# Side-chain swaps in a minibinder against a GatB/YqeY domain protein

The surface that the binder covers on this target, a GatB/YqeY domain-containing protein from Betaproteobacteria, is built mostly from helices. Leucines, isoleucines and valines lie among charged side chains, and a few loop residues complete the site. The binder is a helical miniprotein of 94 residues.

Target sequence: MTLKARINEDVKAAMRARDAKTLGPLRLLMAAIKQKEVDERITLDDDAIVAVIGKMLKQRRDSITPYAAAGRVDMSEVSRLVKMRLVAGA

Starting binder sequence: SSLSSSSRRIELIVLFFILFLLLPILLEAKNPEERERIKESIRRIAEEIVEVDPDFADVARLIWSVVEPGDPRLIRRLLEEIAEYIEEEIKRLQ

Folding the sequences together gives this model.
Amino acid sequence: MTLKARINEDVKAAMRARDAKTLGPLRLLMAAIKQKEVDERITLDDDAIVAVIGKMLKQRRDSITPYAAAGRVDMSEVSRLVKMRLVAGA
Amino acid sequence: SSLSSSSRRIELIVLFFILFLLLPILLEAKNPEERERIKESIRRIAEEIVEVDPDFADVARLIWSVVEPGDPRLIRRLLEEIAEYIEEEIKRLQ
């Protein structure tokens, strides 16, 4: 199953479950994919979809950084465990 | 039984990106019923992550331990760690 097909199935599942909260992010991702397909007159493969995600992430990460810097957050144990497990899962 | 690690990595990137988009929505929600619906959505995504790769079971449990109480400071840190993870995984595909 291609990544695009997987995302489409997740959209359908969220619609059936009336999960509006998950549907929003999924539709946002699909809209970004579709826009690039229209602009470049292609169908995106999995690698290209990953590139779309990377662009969206970069744009949104700039907003997150000010929030983290604004507060004293002692999350060293949580951050360490998440990072260690994510890296080890590779 | 032999999905490539690259295919699994790509599926995980999508699922973690959906978490990355849901967590700010949780931070901004003020209605208790809305907050619980968002938490339930996050729980389902964490379960899908484990279905893709069971080695992430401890990470999924940790995500839930941060999300269920709803502490904004912990959720913001979780957001940063997820973003960093996605970026590093994308770099490995390039």

All structures and binding effects described here are predicted by computation, not measured in a laboratory. Each round applies one or two swaps to the best design so far and compares the result with that design.

## Round 1: E to D at position 48

This swap shortens an acidic side chain in the binder's second helix. The starting design has no reliably modelled position on the target, so E48 has no contacts to describe.

The thing to know about this swap is that it leaves the predicted interaction about the same. The variant cannot be placed reliably either, and the starting design stays.

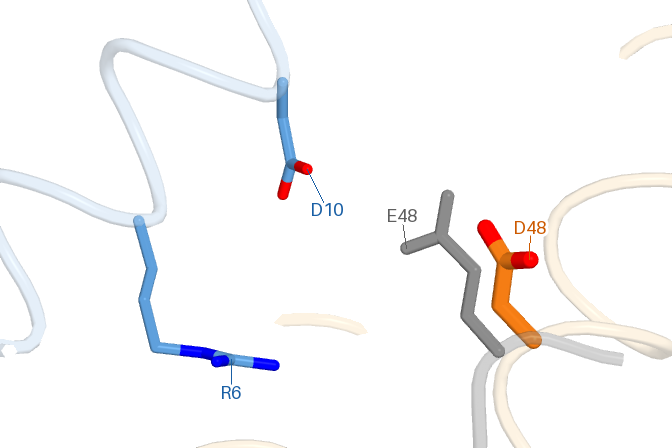
E to D at binder position 48, with the old side chain in gray, the new one in orange, and target residues R6 and D10 in blue. Throughout, dashed lines are the polar contacts of just the one model drawn; a bond that most other predictions lack is treated as absent in the text.

## Round 2: S to R at position 6

The binder's S6 is a small polar residue early in the first helix, and its contacts are likewise undefined.

After the swap to arginine, the predicted affinity for the target is higher. The binder now takes a definite position, with its R6 forming a salt bridge to the target's D47. The long, positive side chain probably helps anchor this end of the helix. The swap is carried forward.

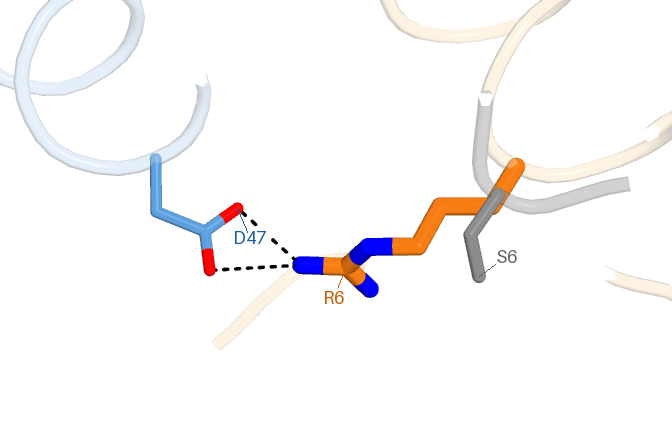
S to R at binder position 6, shown with target D47.

## Round 3: F to Q at position 20

F20, in the binder's first helix, rests against the target's L57, R60 and I64.

Summary for this swap: a large predicted setback. The model no longer settles on a placement for the binder. Polar glutamine probably cannot replace a broad ring that covers hydrophobic side chains and the carbon stem of an arginine. The binder keeps F20.

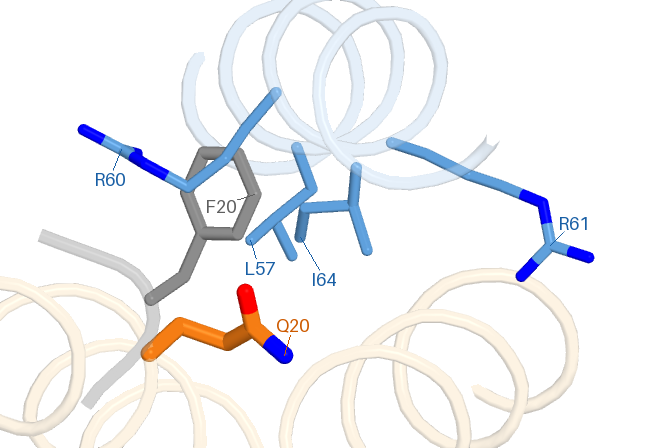
F to Q at binder position 20, shown with target L57, R60, R61 and I64.

## Round 4: E to D at position 11 and F to Y at position 17

Both swaps fall in the binder's first helix. E11 lies against the target's R6 and forms a salt bridge with it, while F17 contacts the target's I53, M56 and L57.

The thing to know about this pair is that it greatly weakens the predicted interaction. No dependable arrangement of the complex remains. Aspartate may be too short for the salt bridge, or tyrosine's hydroxyl may suit its nonpolar neighbors poorly, but this round cannot separate the two. Both swaps are dropped.

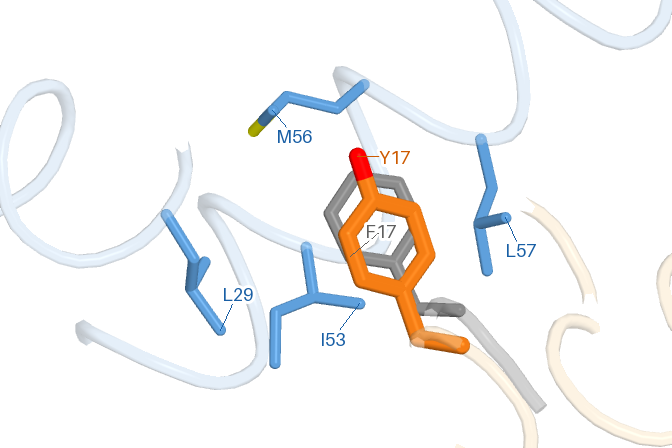
F to Y at binder position 17, shown with target L29, I53, M56 and L57.

## Round 5: A to V at position 83

The binder's A83, in the fourth helix, sets its methyl group against the target's R61.

After the swap to valine, the computed affinity is lower. Valine touches the same arginine, so the contacts alone do not explain the loss. Its branched side chain may crowd the site, and it generally suits helices less well than alanine, which stays.

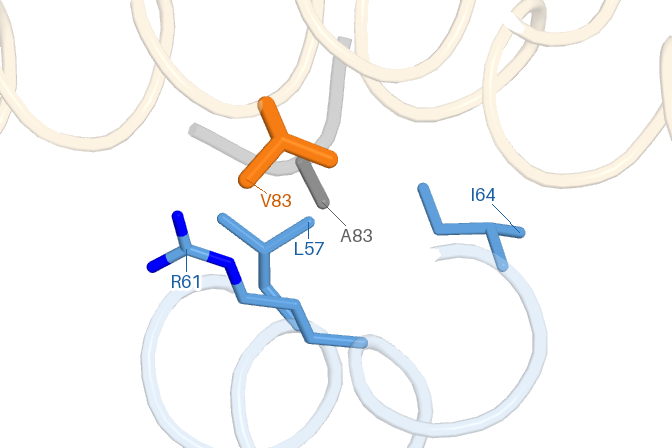
A to V at binder position 83, shown with target L57, R61 and I64.

## Round 6: P to E at position 24

P24 sits in the binder's first helix and makes no lasting contact with the target.

Summary for this swap: a large predicted improvement. The new E24 lies along the target's R60 and forms a salt bridge with it. Elsewhere, the binder's I25, F56 and A83 gain contacts with the target's P25, G89 and L57, respectively. The charge pair probably helps, and removing proline, which interrupts helical hydrogen bonding, may also let the binder seat better. This becomes the best design so far.

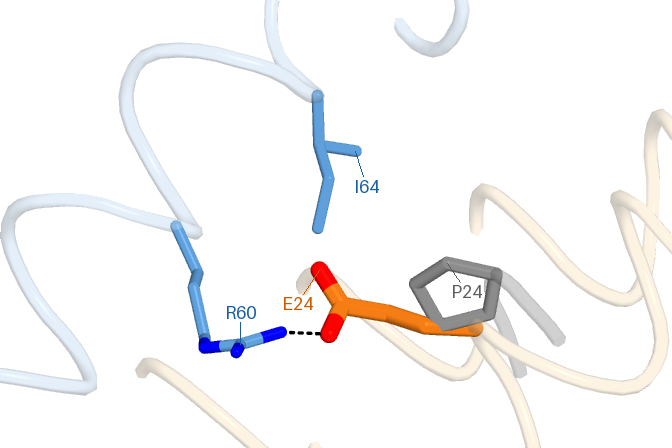
P to E at binder position 24, shown with target R60 and I64.

## Round 7: L to K at position 62 and E to K at position 84

L62, in the binder's third helix, touches the target's V82. E84, in the fourth, forms a salt bridge with the target's K83.

After both swaps, the predicted affinity is about the same. The binder's K62 meets the target's V78, and its K84 only grazes the target's R61. Other contacts shift: the binder's D55 gains a salt bridge to the target's R85, for example, while its F16 leaves the target's L86. Gains may offset losses, and neither swap is kept.

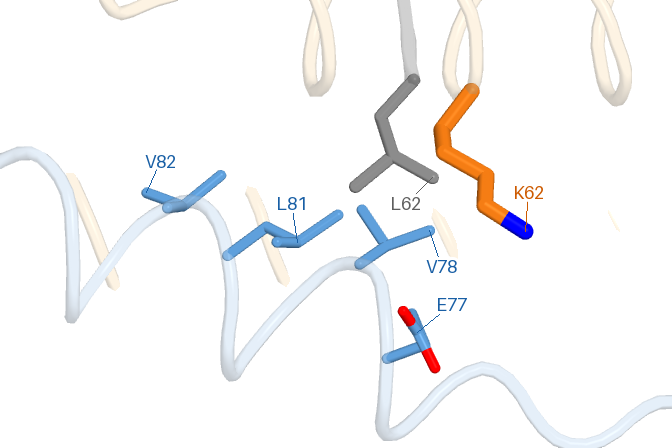
L to K at binder position 62, shown with target E77, V78, L81 and V82.

## Round 8: R to E at position 9

This swap reverses the charge of R9, a residue in the binder's first helix with no consistent target partner.

The modelled result, in summary, is a roughly neutral change. Glutamate finds no partner either, which probably explains the tolerance, although the binder's D58 loses its salt bridge to the target's R85 and its L93 leaves the target's V50. Arginine stays.

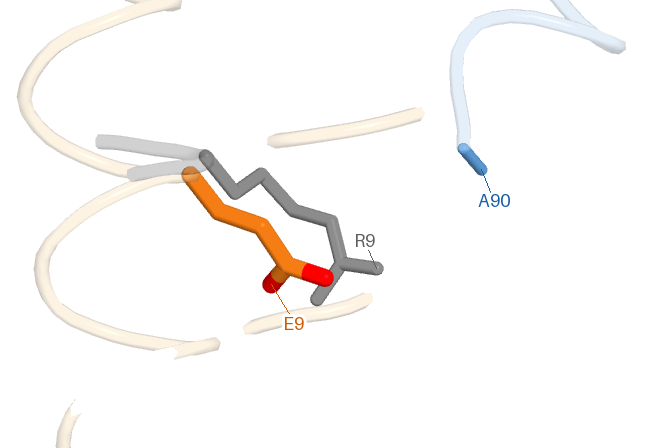
R to E at binder position 9, shown with target A90.

## Round 9: R to N at position 73

R73, in the binder's fourth helix, only brushes the target's A70.

Summary for this swap: little predicted change. Asparagine makes no persistent target contact, suggesting a peripheral position. Among the shifts elsewhere, the target's R85 trades a salt bridge with the binder's D58 for a backbone hydrogen bond with the binder's D55. The swap is set aside.

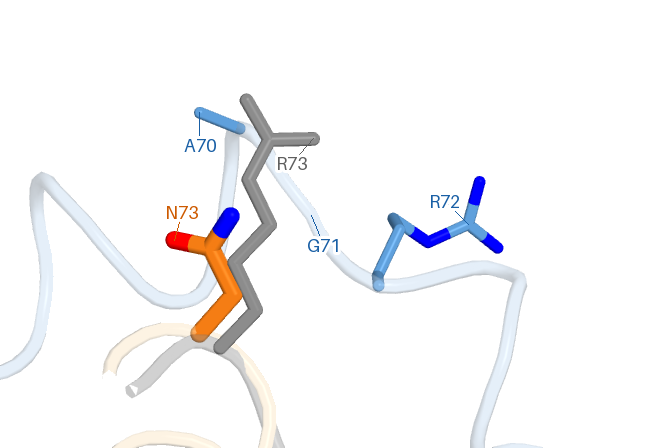
R to N at binder position 73, shown with target A70, G71 and R72.

## Round 10: F to Y at position 17

In the best design so far, F17 of the binder's first helix nestles among the target's L29, I53, M56 and L57. Tyrosine adds only a hydroxyl.

The thing to know about this swap is that it sharply weakens the predicted interaction. The binder again loses its defined placement, probably because a hydroxyl is costly to bury in a snug, nonpolar site. This swap could account for the result of round 4, though the effect of aspartate at position 11 remains unknown. Phenylalanine stays.

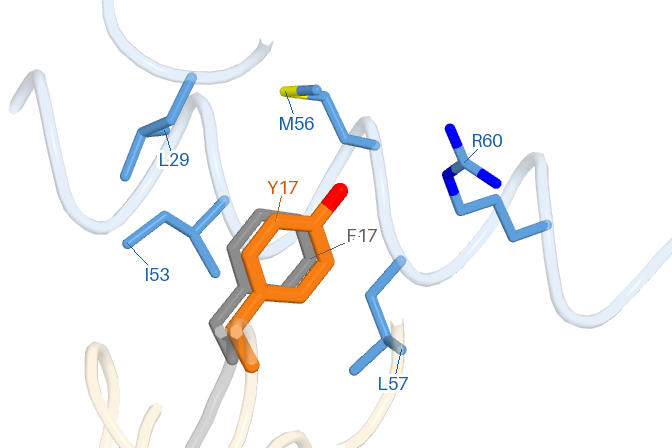
F to Y at binder position 17, shown with target L29, I53, M56, L57 and R60.

## Round 11: S to Q at position 41 and Y to L at position 85

S41, in the binder's second helix, forms a hydrogen bond with the target's D19. Y85, in the fourth, leans on the target's L86.

After these swaps, the expected affinity is much lower. Glutamine touches the target's T22 in place of making that hydrogen bond, while leucine still reaches the target's L86. The binder's F56, V59 and L62 lose contact with the target's G89, L86 and V82, respectively. The lost hydrogen bond, looser packing without the ring, or both may be responsible. Neither swap is kept.

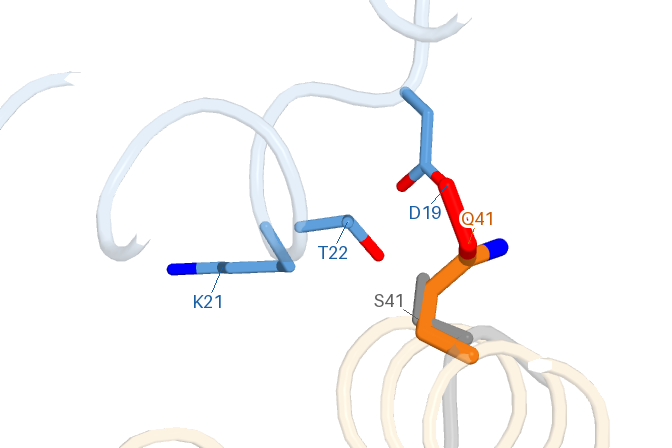
S to Q at binder position 41, shown with target D19, K21 and T22.

## Round 12: L to M at position 74

L74, in the binder's fourth helix, contacts M75 in a target loop.

Summary for this swap: an essentially neutral prediction. Methionine keeps that contact, suggesting that either hydrophobic side chain serves, though the binder's F56 and V59 part from the target's G89 and L86. Leucine stays.

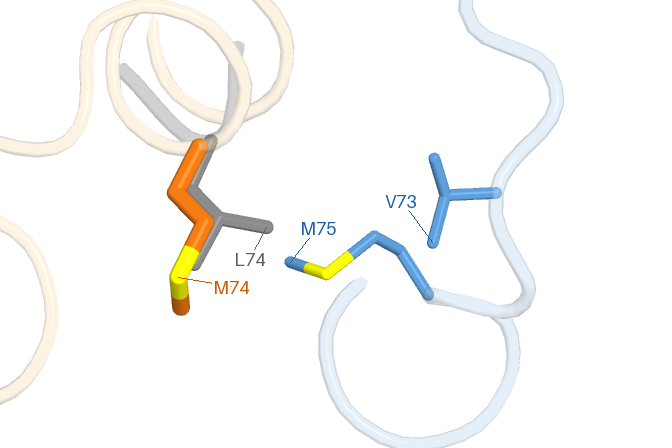
L to M at binder position 74, shown with target V73 and M75.

## Round 13: L to M at position 62

Here the binder's L62, which meets the target's V82 from the third helix, becomes a longer, more flexible residue.

The thing to know about this swap is that it leaves the modelled interaction largely unchanged. Methionine spreads across the target's V78, L81 and V82, so wider contact need not improve a prediction. The cost of ordering a flexible chain may cancel the gain, and the swap is not kept.

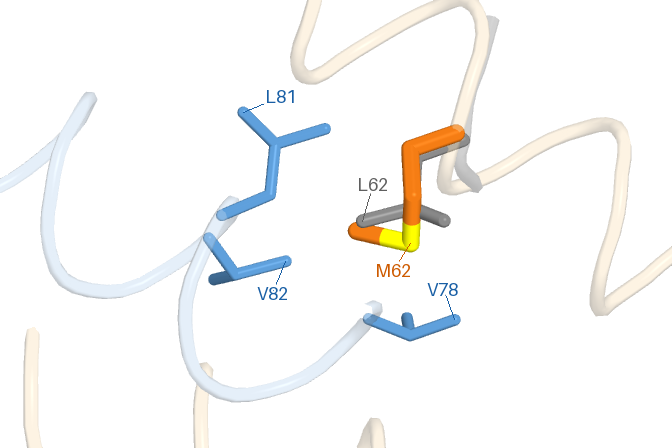
L to M at binder position 62, shown with target V78, L81 and V82.

## Round 14: E to Q at position 88

E88, in the binder's fourth helix, makes only glancing contact with the target's K83 and V87.

After the swap to glutamine, the computed affinity is about the same. The new side chain just skims the target's V87, and the negative charge appears to contribute little. The best design so far is unchanged.

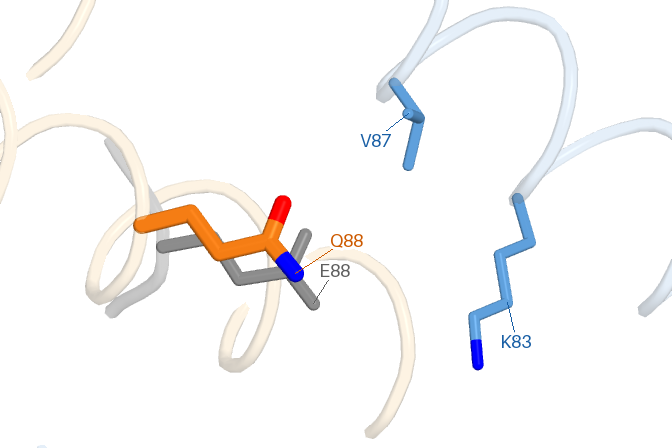
E to Q at binder position 88, shown with target K83 and V87.

## Round 15: E to Q at position 84

This swap removes the charge from the binder's E84, the fourth-helix residue paired with the target's K83.

Summary for this swap: close to neutral in the prediction. Glutamine forms a hydrogen bond with the target's R61 instead. Together with round 7, this suggests that the original salt bridge is dispensable. Glutamate stays.

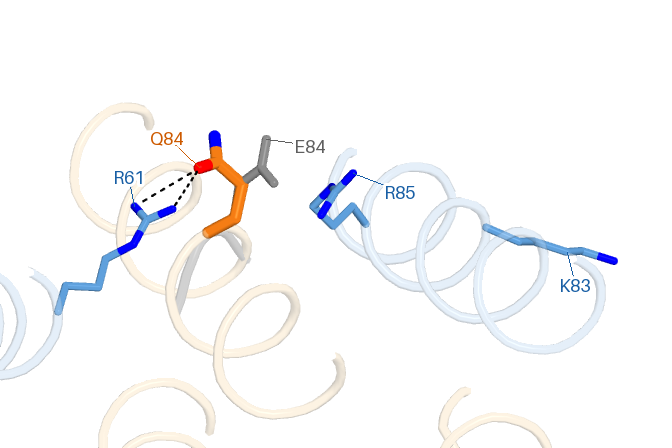
E to Q at binder position 84, shown with target R61, K83 and R85.

## Round 16: I to Q at position 10 and R to K at position 77

I10, in the binder's first helix, touches the target's L3 and V50. R77, in the fourth, lies against the target's M75 and S79 and forms a hydrogen bond with the latter.

The thing to know about this pair is that it strengthens the predicted interaction. Glutamine retains isoleucine's contacts and adds a hydrogen bond to the target's D47, while lysine simply rests against the target's S79. The binder's L79 leaves the target's I64, and its E24 holds the target's R60 by the salt bridge alone. The new hydrogen bond is a plausible source of the gain, but neither swap is tested separately. Both are carried forward.

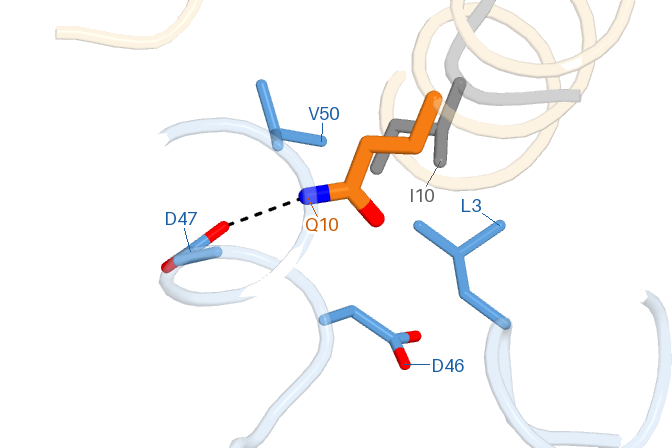
I to Q at binder position 10, shown with target L3, D46, D47 and V50.

## The final design and what the target wants

The best design overall comes from round 16 and is predicted to be far better than the start. It carries S to R at position 6, I to Q at position 10, P to E at position 24 and R to K at position 77.

Final binder sequence: SSLSSRSRRQELIVLFFILFLLLEILLEAKNPEERERIKESIRRIAEEIVEVDPDFADVARLIWSVVEPGDPRLIRKLLEEIAEYIEEEIKRLQ

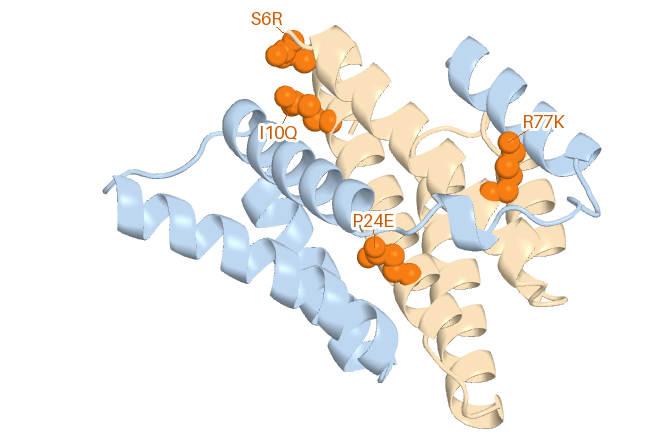
The final complex, with the target in pale blue, the binder in pale orange, and side chains that differ from the start as orange spheres.

The predictions favor a first helix with a hydrophobic middle. Phenylalanines at binder positions 17 and 20 cover the patch around the target's L57. On either side, they favor complementary charges: arginine at position 6 for the target's D47, and glutamate rather than proline at position 24 for the target's R60.

They also favor a small alanine at binder position 83 and, as a pair, glutamine at 10 with lysine at 77. Serine at 41 and tyrosine at 85 are best retained, since replacing them together is costly in the model. Binder positions 9, 62, 73, 74, 84 and 88 tolerate the swaps tried, without a clear predicted gain.

The changes to avoid, according to the predictions, are extra bulk at binder position 83 and, above all, polar groups at positions 17 and 20.